# Shaping a minibinder for an S4 domain protein

The target, an RNA-binding S4 domain protein from Bacillaceae: MSIFQHFREEERPFVEQVLSWKEEVSVMHQERRTDFLDPREQDIVRLIIGNDDELSYQFFGGADDSERKRAYLCPSYLVIEQSDFNLAYFSINYPAKFITLTHSDVLGSLMNIGLKREKFGDIMITQDDIQLVVASEIADFVKMNVEKIGKASIDLVPISLEQLKTPEEKWTEEGTTVSSMRLDVILSEIYNLSRAKVKPYIERGFVKVNWRVTDHVDFLVKEGDYISVRGHGRSKVLEQLGRTKKDKIRIRYARLL

The starting binder, 93 residues long: MRYSDDDLEDLLREMERLSREHGFDARDLRRRARSAEERRDARIYDGFLYFVKNNYDISDAIRLFLSFPDDVQERLIELFARAYRQARRERRR

In silico complex, binder last:
């Protein structure tokens, strides 16, 4: 059986990349530090590497609860240290009393300097502060070249890991039944939204599956998929557990509120 | 990797030398930019050149260059090649 039957077609390039990393480490005894990976990509790495006696790997993005993390893969005889992830951290100093900056404002300004999106980790916005995780190899360039976000003049202030504010994320797990694995059915059940409300959210591009906008109501959700809905949080489909007597599909899922 | 580390080192050292010796900057590129994309490319080139001039470690410059998407890398090399040819023509005057 092909390993690819557990992954979506659009994931194939990344799956092939992970297989290449595995060979590079296991056969050639090299070490690999990746760019920042989203949670689905992290899951793909875990699925492909598994419990290999010859390989060690860890993820780190600044906090245990970081969404975007670099992976470090190495032969099992090496010890992975936090410094192996090559992260740098900034606080964004700006006139917060007069100006509100959104995640989109910050990300847009960062993308204007031309670097790969994957060189940037999480952007953490609190009421008083905005913090940013980056690959350390781009840190000086980012500091030199990002002087404004929107119309606000800003200053990127290097901070230590200990100064990074780490929001505590709590996932809750639940079981339910659904009539089908269609995206609209899943969203209606998991988010407790009417079908009439769910359809516009999907069609307007407010729903992402595995960090990709998904605008078809009949998109088939699978075990392992992450789903986010603008304004309603994030979920993950954990398992499909077979059918009930009424021919509904039993699933387990996790929610992040 | 599309470029060897040795090739990138040679290129980046030549960019730094050209900038230092001839006073080259992105002025011509900004003047010739006719689209939003070309203006963005000129800003990227200017920021990268500023980084190269102000950092001593060529390995850091290589790591930064590789942090741009492949198409941006190609355009940076094309912009450098243009600047290099122009500097050579000006020296012959």
């Amino acid at each position: 059986m092909s390993i690819f039957q557990h992954f979506r077609e659009e994931e194939r390039p990344f799956v092939e990349q992970v297989l290449s990393w595995k060979e590079e480490v296991s056969v050639m005894h090299q070490e690999r530090r990746t760019d920042f990976l989203d949670p689905r990509e992290q899951d793909i790495v875990r699925l492909i590497i598994g419990n290999d006696d010859e390989l060690s790997y860890q993820f780190f993005g600044g906090a245990d609860d970081s969404e975007r993390k670099r992976a470090y893969l190495c032969p099992s005889y090496l010890v992975i240290e936090q410094s192996d992830f090559n992260l740098a951290y900034f606080s964004i100093n700006y006139p917060a009393k007069f100006i509100t900056l959104t995640h989109s404002d910050v990300l847009g300004s960062l993308m204007n300097i031309g670097l790969k999106r994957e060189k940037f980790g999480d952007i953490m916005i609190t009421q008083d502060d905005i913090q940013l995780v980056v690959a350390s190899e781009i840190a000086d360039f980012v500091k030199m070249n990002v002087e404004k976000i929107g119309k606000a003049s800003i200053d990127l202030v290097p901070i230590s890991l200990e100064q990074l504010k780490t929001p505590e994320e709590k996932w809750t797990e639940e079981g339910t039944t659904v009539s089908s694995m269609r995206l609209d059915v899943i969203l209606s059940e998991i988010y407790n939204l009417s079908r009439a409300k769910v359809k516009p959210y999907i069609e307007r591009g407010f729903v992402k599956v595995n960090w990709r906008v998904t605008d078809h109501v009949d998109f088939l959700v699978k075990e392992g998929d992450y789903i986010s809905v603008r304004g309603h949080g994030r979920s993950k489909v954990l398992e499909q557990l077979g059918r009930t007597k009424k021919d509904k599909i039993r699933i387990r899922y996790a929610r992040l509120l | 990797m599309r470029y060897s580390d040795d090739d990138l080192e040679d290129l980046l050292r030549e960019m730094e030398r050209l900038s230092r010796e001839h006073g080259f900057d992105a002025r011509d590129l900004r003047r010739r930019a006719r689209s939003a994309e070309e203006r963005r490319d000129a800003r990227i080139y200017d920021g990268f050149l500023y980084f190269v001039k102000n950092n001593y470690d060529i390995s850091d410059a290589i790591r930064l260059f590789l942090s741009f998407p492949d198409d941006v890398q190609e355009r940076l090399i094309e912009l450098f090649a243009r600047a290099y040819r122009q500097a050579r023509r000006e020296r012959r005057r």

The site on the target includes a loop, Gly114 to Lys116, flanked by the helical residues Asn112, Ile113 and Lys119. Beside it lies a helical surface formed by Glu137, Ile138, Asp140, Phe141, Met144 and Asn145. Every residue numbered below 100 here is the binder's, and every one above is the target's.

Nothing has been tested at the bench: the structures and all effects on binding are computed. Each mutant is made from the best design so far and compared with it.

## Mutant 1

Problem: The binder's Pro69 sits in a loop, against the target's Lys116. Is glutamate in place of Pro69 good or bad for binding?

Solution: Good, the prediction says, and this becomes the best design so far. Glu69 still touches Lys116 and adds a backbone-to-backbone hydrogen bond with Gly114, which the binder's Val72 now touches too. Proline has no backbone NH to donate, so replacing it probably lets the two loops pair.

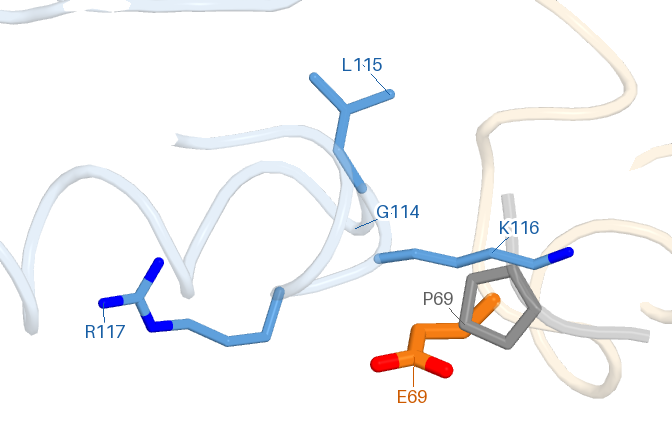
Glutamate (orange) in place of Pro69 (gray), with the target's Gly114, Leu115, Lys116 and Arg117 in blue. Throughout, dashed lines are the polar contacts of just the one model drawn; a bond that most other predictions lack is treated as absent in the text.

## Mutant 2

Problem: In helix 3, Arg40 rests on the target's Asn112, and Ile44 on Ile113. Assess whether tyrosine in place of Arg40, with methionine in place of Ile44, damages binding.

Solution: It does; predicted binding suffers, and the pair is dropped. Both contacts survive, and Tyr40 even hydrogen-bonds to the backbone of Asn112 and Gly114. The contacts do not explain the decline, and either change could be responsible.

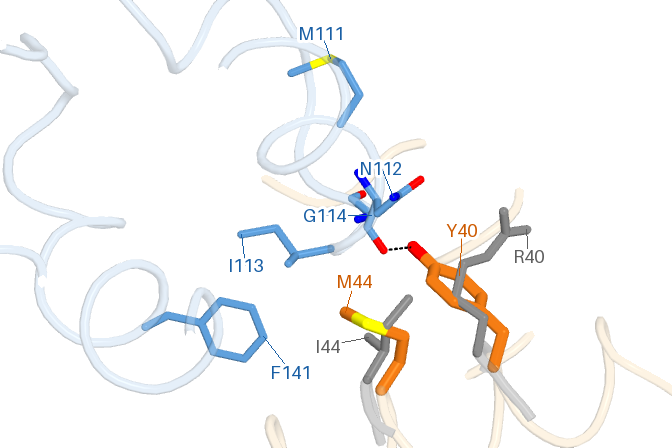
Tyrosine and methionine in place of Arg40 and Ile44, near the target's Asn112, Ile113 and Gly114.

## Mutant 3

Problem: Arg27, in helix 2, has no lasting target contact. Ser67, in helix 4, pairs its backbone with the target's Lys116 and touches Lys119. Briefly: what do glutamate in place of Arg27 and alanine in place of Ser67 do to binding?

Solution: Little or nothing is predicted, and neither is kept. Glu27 stays clear of the target, while Ala67 preserves both of serine's contacts, suggesting that the hydroxyl is dispensable.

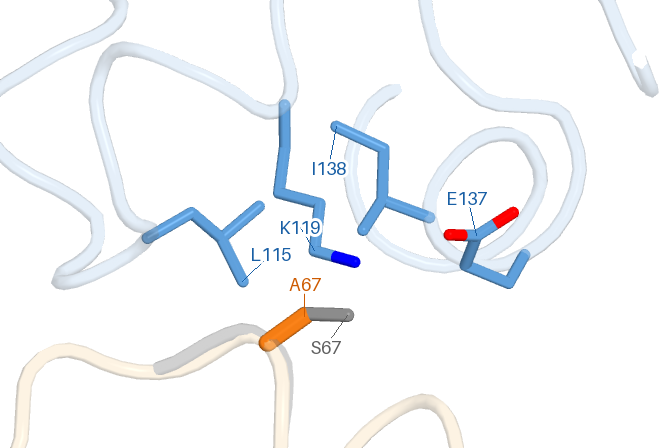
Alanine in place of Ser67, near the target's Leu115, Lys119, Glu137 and Ile138.

## Mutant 4

Problem: Ser19, in helix 1, makes no regular target contact; Tyr50, in helix 3, lies against the target's Met144. Can alanine in place of Ser19, with arginine in place of Tyr50, be regarded as beneficial?

Solution: No, the pair is computed to be inconsequential and is left behind. Ala19 gains no contact, Arg50 only grazes Met144 and Asn145, and the binder's Phe51 loses Met144. Close packing on this methionine seems to matter little.

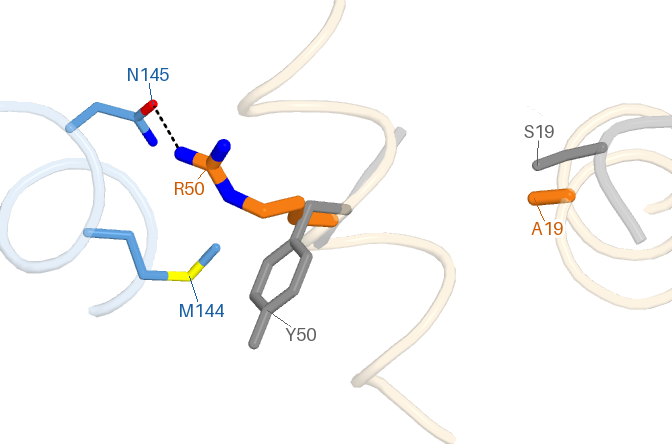
Alanine and arginine in place of Ser19 and Tyr50, with the target's Met144 and Asn145.

## Mutant 5

Problem: Phe48, in helix 3, brushes the target's Phe141, while Leu64, in helix 4, nestles against Ile138 and Phe141. Are histidine in place of Phe48 and lysine in place of Leu64 good or bad for binding?

Solution: Very bad, as modelled, so both are discarded. His48 still brushes Phe141, but Lys64 leaves the hydrophobic pair for Glu137. Ile44 picks up Phe141, while Arg40 loses Asn112 and Val72 loses Gly114. A charge probably suits this greasy patch poorly, though histidine may share the blame.

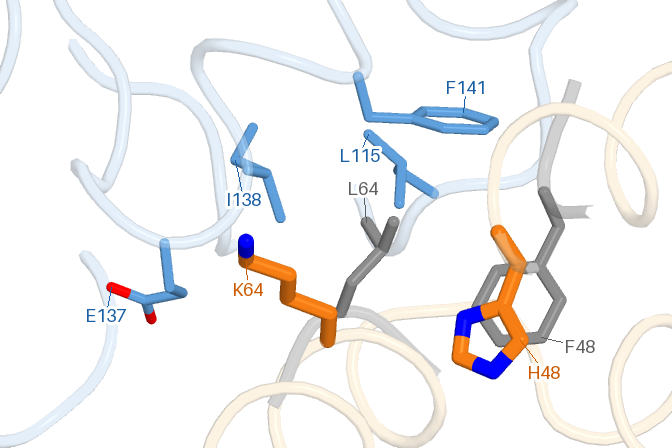
Histidine and lysine in place of Phe48 and Leu64, near the target's Glu137, Ile138 and Phe141.

## Mutant 6

Problem: In helix 3, Gly47 scarcely reaches the target's Phe141 and Asn145, and Phe51 leans on Asp140 and Met144. Assess whether aspartate in place of Gly47, with tyrosine in place of Phe51, damages binding.

Solution: It does; computed binding weakens, and neither stays. Asp47 presses against Phe141 and Asn145, while Tyr51 only skims its partners. Again Arg40 loses Asn112 and Val72 loses Gly114. A carboxylate wedged beside an aromatic ring may displace the helix, but the changes cannot be separated.

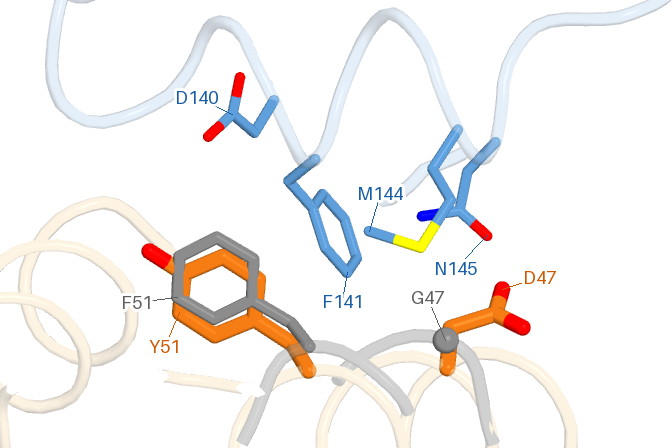
Aspartate and tyrosine in place of Gly47 and Phe51, near the target's Asp140, Phe141, Met144 and Asn145.

## Mutant 7

Problem: Arg40 touches the target's Asn112, and Phe51 touches Asp140 and Met144. Briefly: how do histidine in place of Arg40 and tryptophan in place of Phe51 affect binding?

Solution: They are predicted to impair it and are set aside. Yet the old contacts remain, His40 adds a hydrogen bond to the Asn112 backbone, and Trp51 also reaches Phe141. These gains leave the result unexplained: more contacts need not mean a better design.

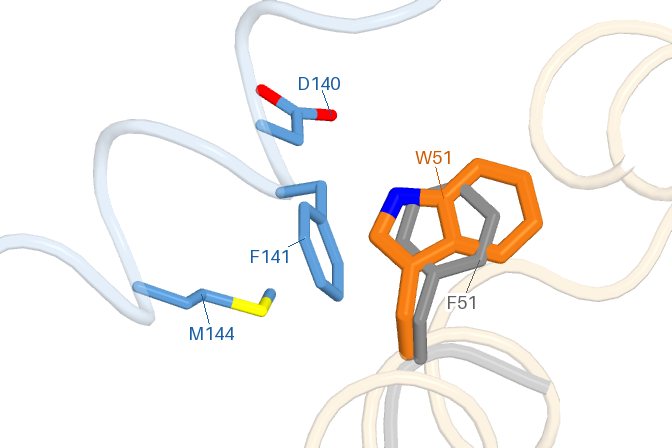
Tryptophan in place of Phe51, near the target's Asp140, Phe141 and Met144.

## Mutant 8

Problem: Phe24, in a loop, has no consistent target contact, whereas Ser67 meets the target's Lys116 and Lys119. Can asparagine in place of Phe24, with alanine in place of Ser67, be regarded as beneficial?

Solution: No, the expected effect is negligible, and neither is adopted. Asn24 stays off the target, and Phe51 loses Met144. Ala67 again keeps the backbone bond and the Lys119 contact, so another small residue appears to serve here.

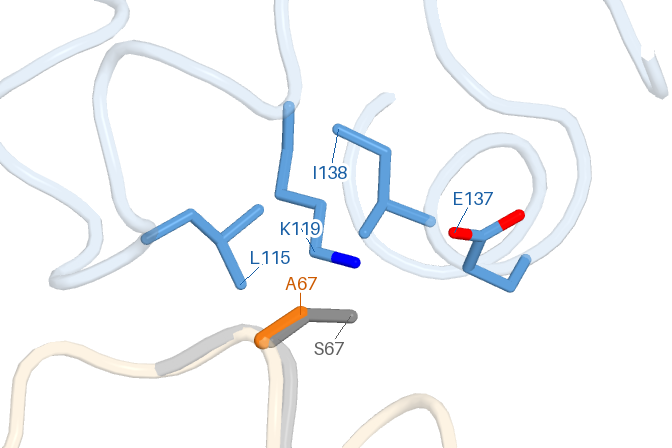
Alanine in place of Ser67, beside the target's Leu115, Lys119, Glu137 and Ile138.

## Mutant 9

Problem: Phe51 rests on the target's Asp140 and Met144; Glu69 bonds to the Gly114 backbone and touches Lys116. Are isoleucine in place of Phe51 and alanine in place of Glu69 good or bad for binding?

Solution: Neither good nor bad in the prediction, so Phe51 and Glu69 stay. Ile51 holds both contacts and adds Phe141. Ala69 loses Lys116 but retains the Gly114 bond, which suggests that position 69 contributes more through its backbone than its charge.

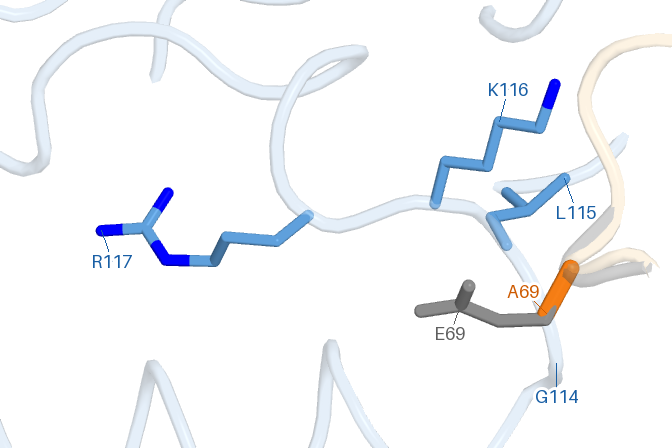
Alanine in place of Glu69, near the target's Gly114, Leu115 and Lys116.

## Mutant 10

Problem: Within helix 3, Ile44 contacts the target's Ile113 and Phe48 lightly touches Phe141. Assess whether valine in place of Ile44, with proline in place of Phe48, damages binding.

Solution: It does; predicted binding suffers badly, and the mutant is dropped. No reliable bound arrangement emerges, so new contacts cannot be read. Proline interrupts a helix's hydrogen bonding and is the likelier culprit, although the shorter valine is not tested alone.

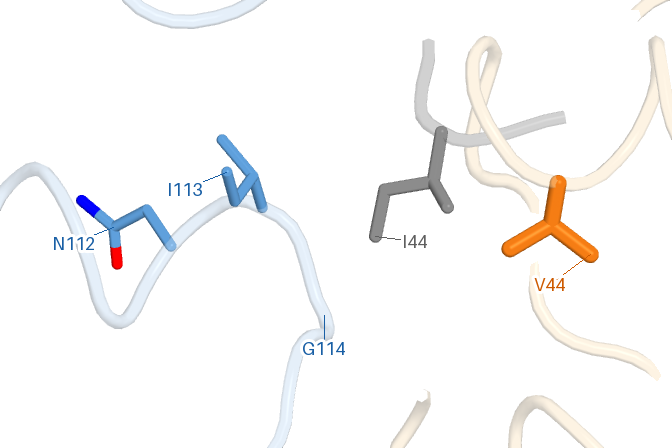
Valine in place of Ile44, with the target's Asn112, Ile113 and Gly114.

## Mutant 11

Problem: Neither Ala42, in helix 3, nor Glu74, in helix 5, is in lasting contact with the target. Briefly: what do isoleucine in place of Ala42 and aspartate in place of Glu74 do to binding?

Solution: They improve it, by prediction, and both enter the best design so far. Neither new residue settles against the target, so their contacts offer no explanation. An effect on the binder's own fold is possible, and neither change can be credited alone.

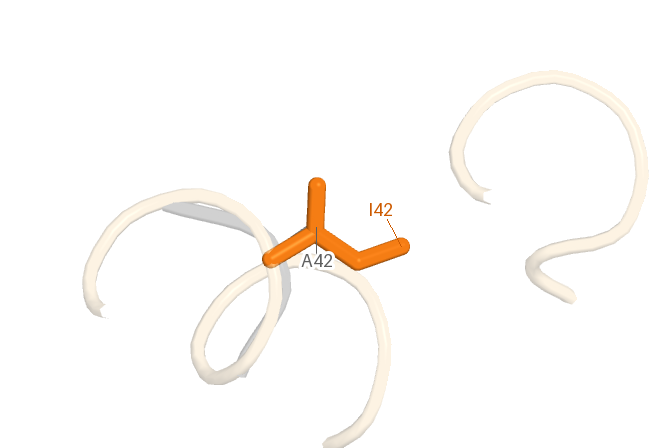
Isoleucine in place of Ala42, with no target residue near enough to be drawn.

## Mutant 12

Problem: Leu64 fits against the target's Ile138 and Phe141. Can phenylalanine in place of Leu64 be regarded as beneficial?

Solution: No, it is computed to be highly detrimental, and leucine stays. Phe64 touches the same partners and Ser67 gains a hydrogen bond to Lys119, but a salt bridge between the binder's Asp70 and the target's Lys116 is lost. The bulkier ring probably shifts the binder, so being hydrophobic is not enough.

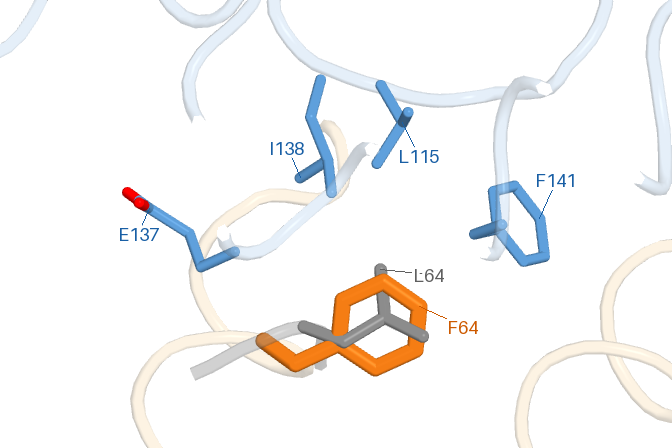
Phenylalanine in place of Leu64, near the target's Leu115, Ile138 and Phe141.

## Mutant 13

Problem: Ser67 shares a backbone hydrogen bond with the target's Lys116 and lies against Lys119. Is threonine in place of Ser67 good or bad for binding?

Solution: Bad, by a wide predicted margin, and it is not kept. Thr67 preserves both contacts and reaches Ile138, but Leu64 loses Ile138 and Asp70 loses its salt bridge with Lys116. Since alanine is tolerated, threonine's extra methyl branch likely crowds a tight space.

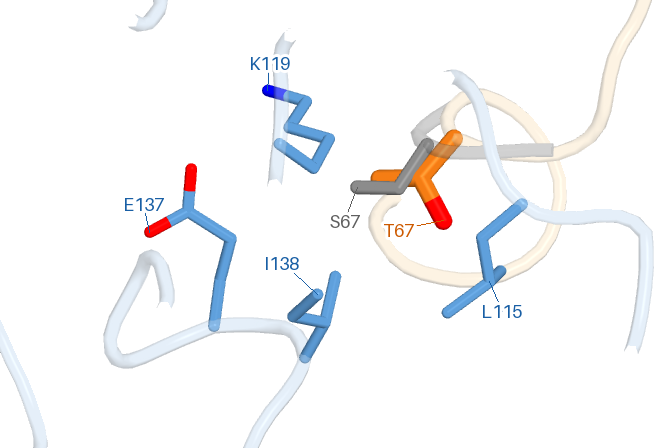
Threonine in place of Ser67, near the target's Lys119, Glu137 and Ile138.

## Mutant 14

Problem: Ser67 again starts out against the target's Lys116 and Lys119. Assess whether lysine in place of Ser67 damages binding.

Solution: It does; modelled binding falls sharply, and serine stays. The binder cannot be placed on the target with any confidence. A long side chain fits the crowding explanation, and its positive charge may also be repelled by the target's lysines.

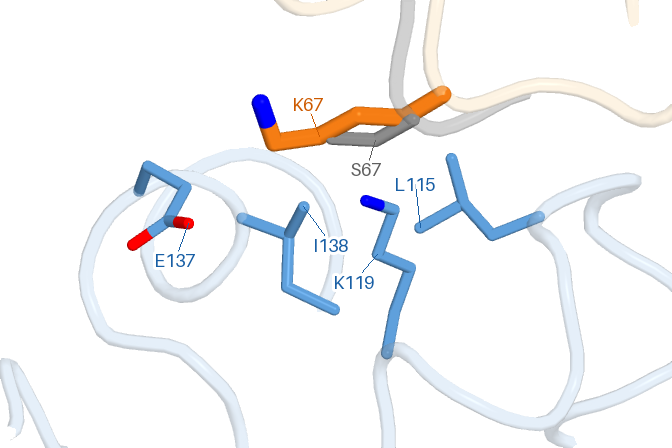
Lysine in place of Ser67, with the target's Lys119, Glu137 and Ile138.

## Mutant 15

Problem: In helix 4, Leu64 touches the target's Ile138 and Phe141, and Leu66 makes a backbone hydrogen bond to Lys116. Briefly: how do phenylalanine in place of Leu64 and methionine in place of Leu66 affect binding?

Solution: They are expected to impair it severely and are discarded. Both positions keep their contacts, but Arg40 loses Asn112 and the Asp70 salt bridge breaks. Phe64 alone does comparable predicted harm, so it probably accounts for this, with no rescue from Met66.

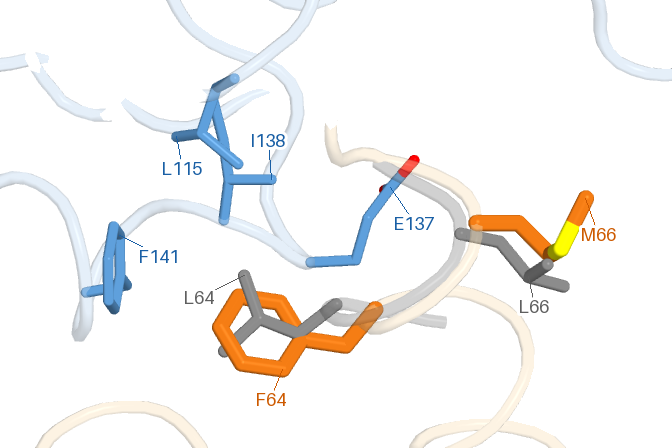
Phenylalanine and methionine in place of Leu64 and Leu66, with the target's Leu115, Ile138 and Phe141.

## Mutant 16

Problem: Ile44 lies on the target's Ile113, and Phe68, in a loop, spans Gly114, Leu115 and Phe141. Can methionine in place of Ile44, with leucine in place of Phe68, be regarded as beneficial?

Solution: No, the prediction is strongly detrimental, and both are dropped. Met44 merely brushes Ile113, Gly114 and Phe141. Leu68 loses Phe141 and only grazes Gly114 to Lys116. The aromatic ring probably ties the target's loop and helix together, though Met44, also present in mutant 2, may contribute.

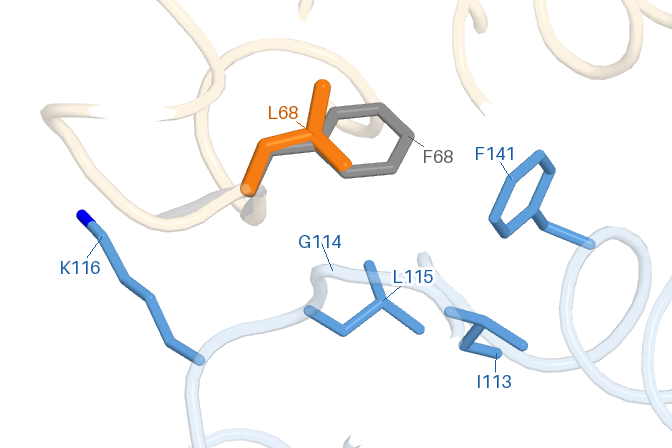
Leucine in place of Phe68, near the target's Gly114, Leu115, Lys116 and Phe141.

## Mutant 17

Problem: Tyr50 rests against the target's Met144. Is isoleucine in place of Tyr50 good or bad for binding?

Solution: Neither, as computed, so tyrosine remains. Ile50 keeps the Met144 contact. With arginine also tolerated, this position seems to need no aromatic ring.

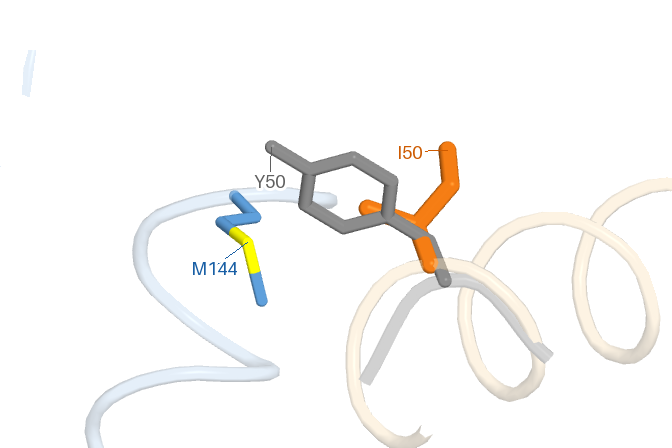
Isoleucine in place of Tyr50, beside the target's Met144.

## The resulting design

The best design overall is mutant 11: MRYSDDDLEDLLREMERLSREHGFDARDLRRRARSAEERRDIRIYDGFLYFVKNNYDISDAIRLFLSFEDDVQDRLIELFARAYRQARRERRR

It carries glutamate in place of Pro69, isoleucine in place of Ala42 and aspartate in place of Glu74. Its predicted binding is far better than that of the starting design, and its interface is modelled with confidence.

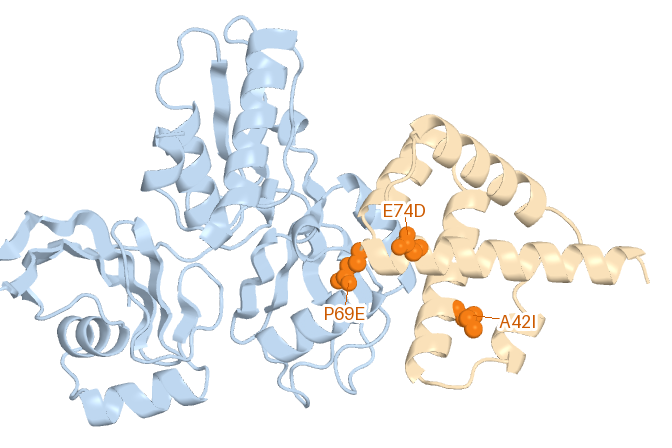
The final complex, with the target pale blue, the binder pale orange and the changed side chains as orange spheres.

## What the target wants

The predictions favor a binder whose backbone pairs with the target's loop: positions 66 and 67 with Lys116, and position 69 with Gly114. Position 69 does better with glutamate than proline, and alanine appears to serve too. Val72 against Gly114 and the Asp70 salt bridge to Lys116 complete this contact.

Next to it, they favor closely fitted side chains: leucine at 64 against the target's Ile138 and Phe141, and small serine or alanine at 67. Phe68 across Gly114, Leu115 and Phe141, Ile44 on Ile113 and Arg40 on Asn112 are worth keeping, although their replacements are tested only in pairs. Position 50 is permissive, and 51 seems to accept isoleucine. Ile42 and Asp74 are favored together, for reasons unknown.

The predictions argue most clearly against phenylalanine at 64 and threonine or lysine at 67. Paired changes also warn against proline at 48, lysine at 64, aspartate at 47, and tyrosine or tryptophan at 51.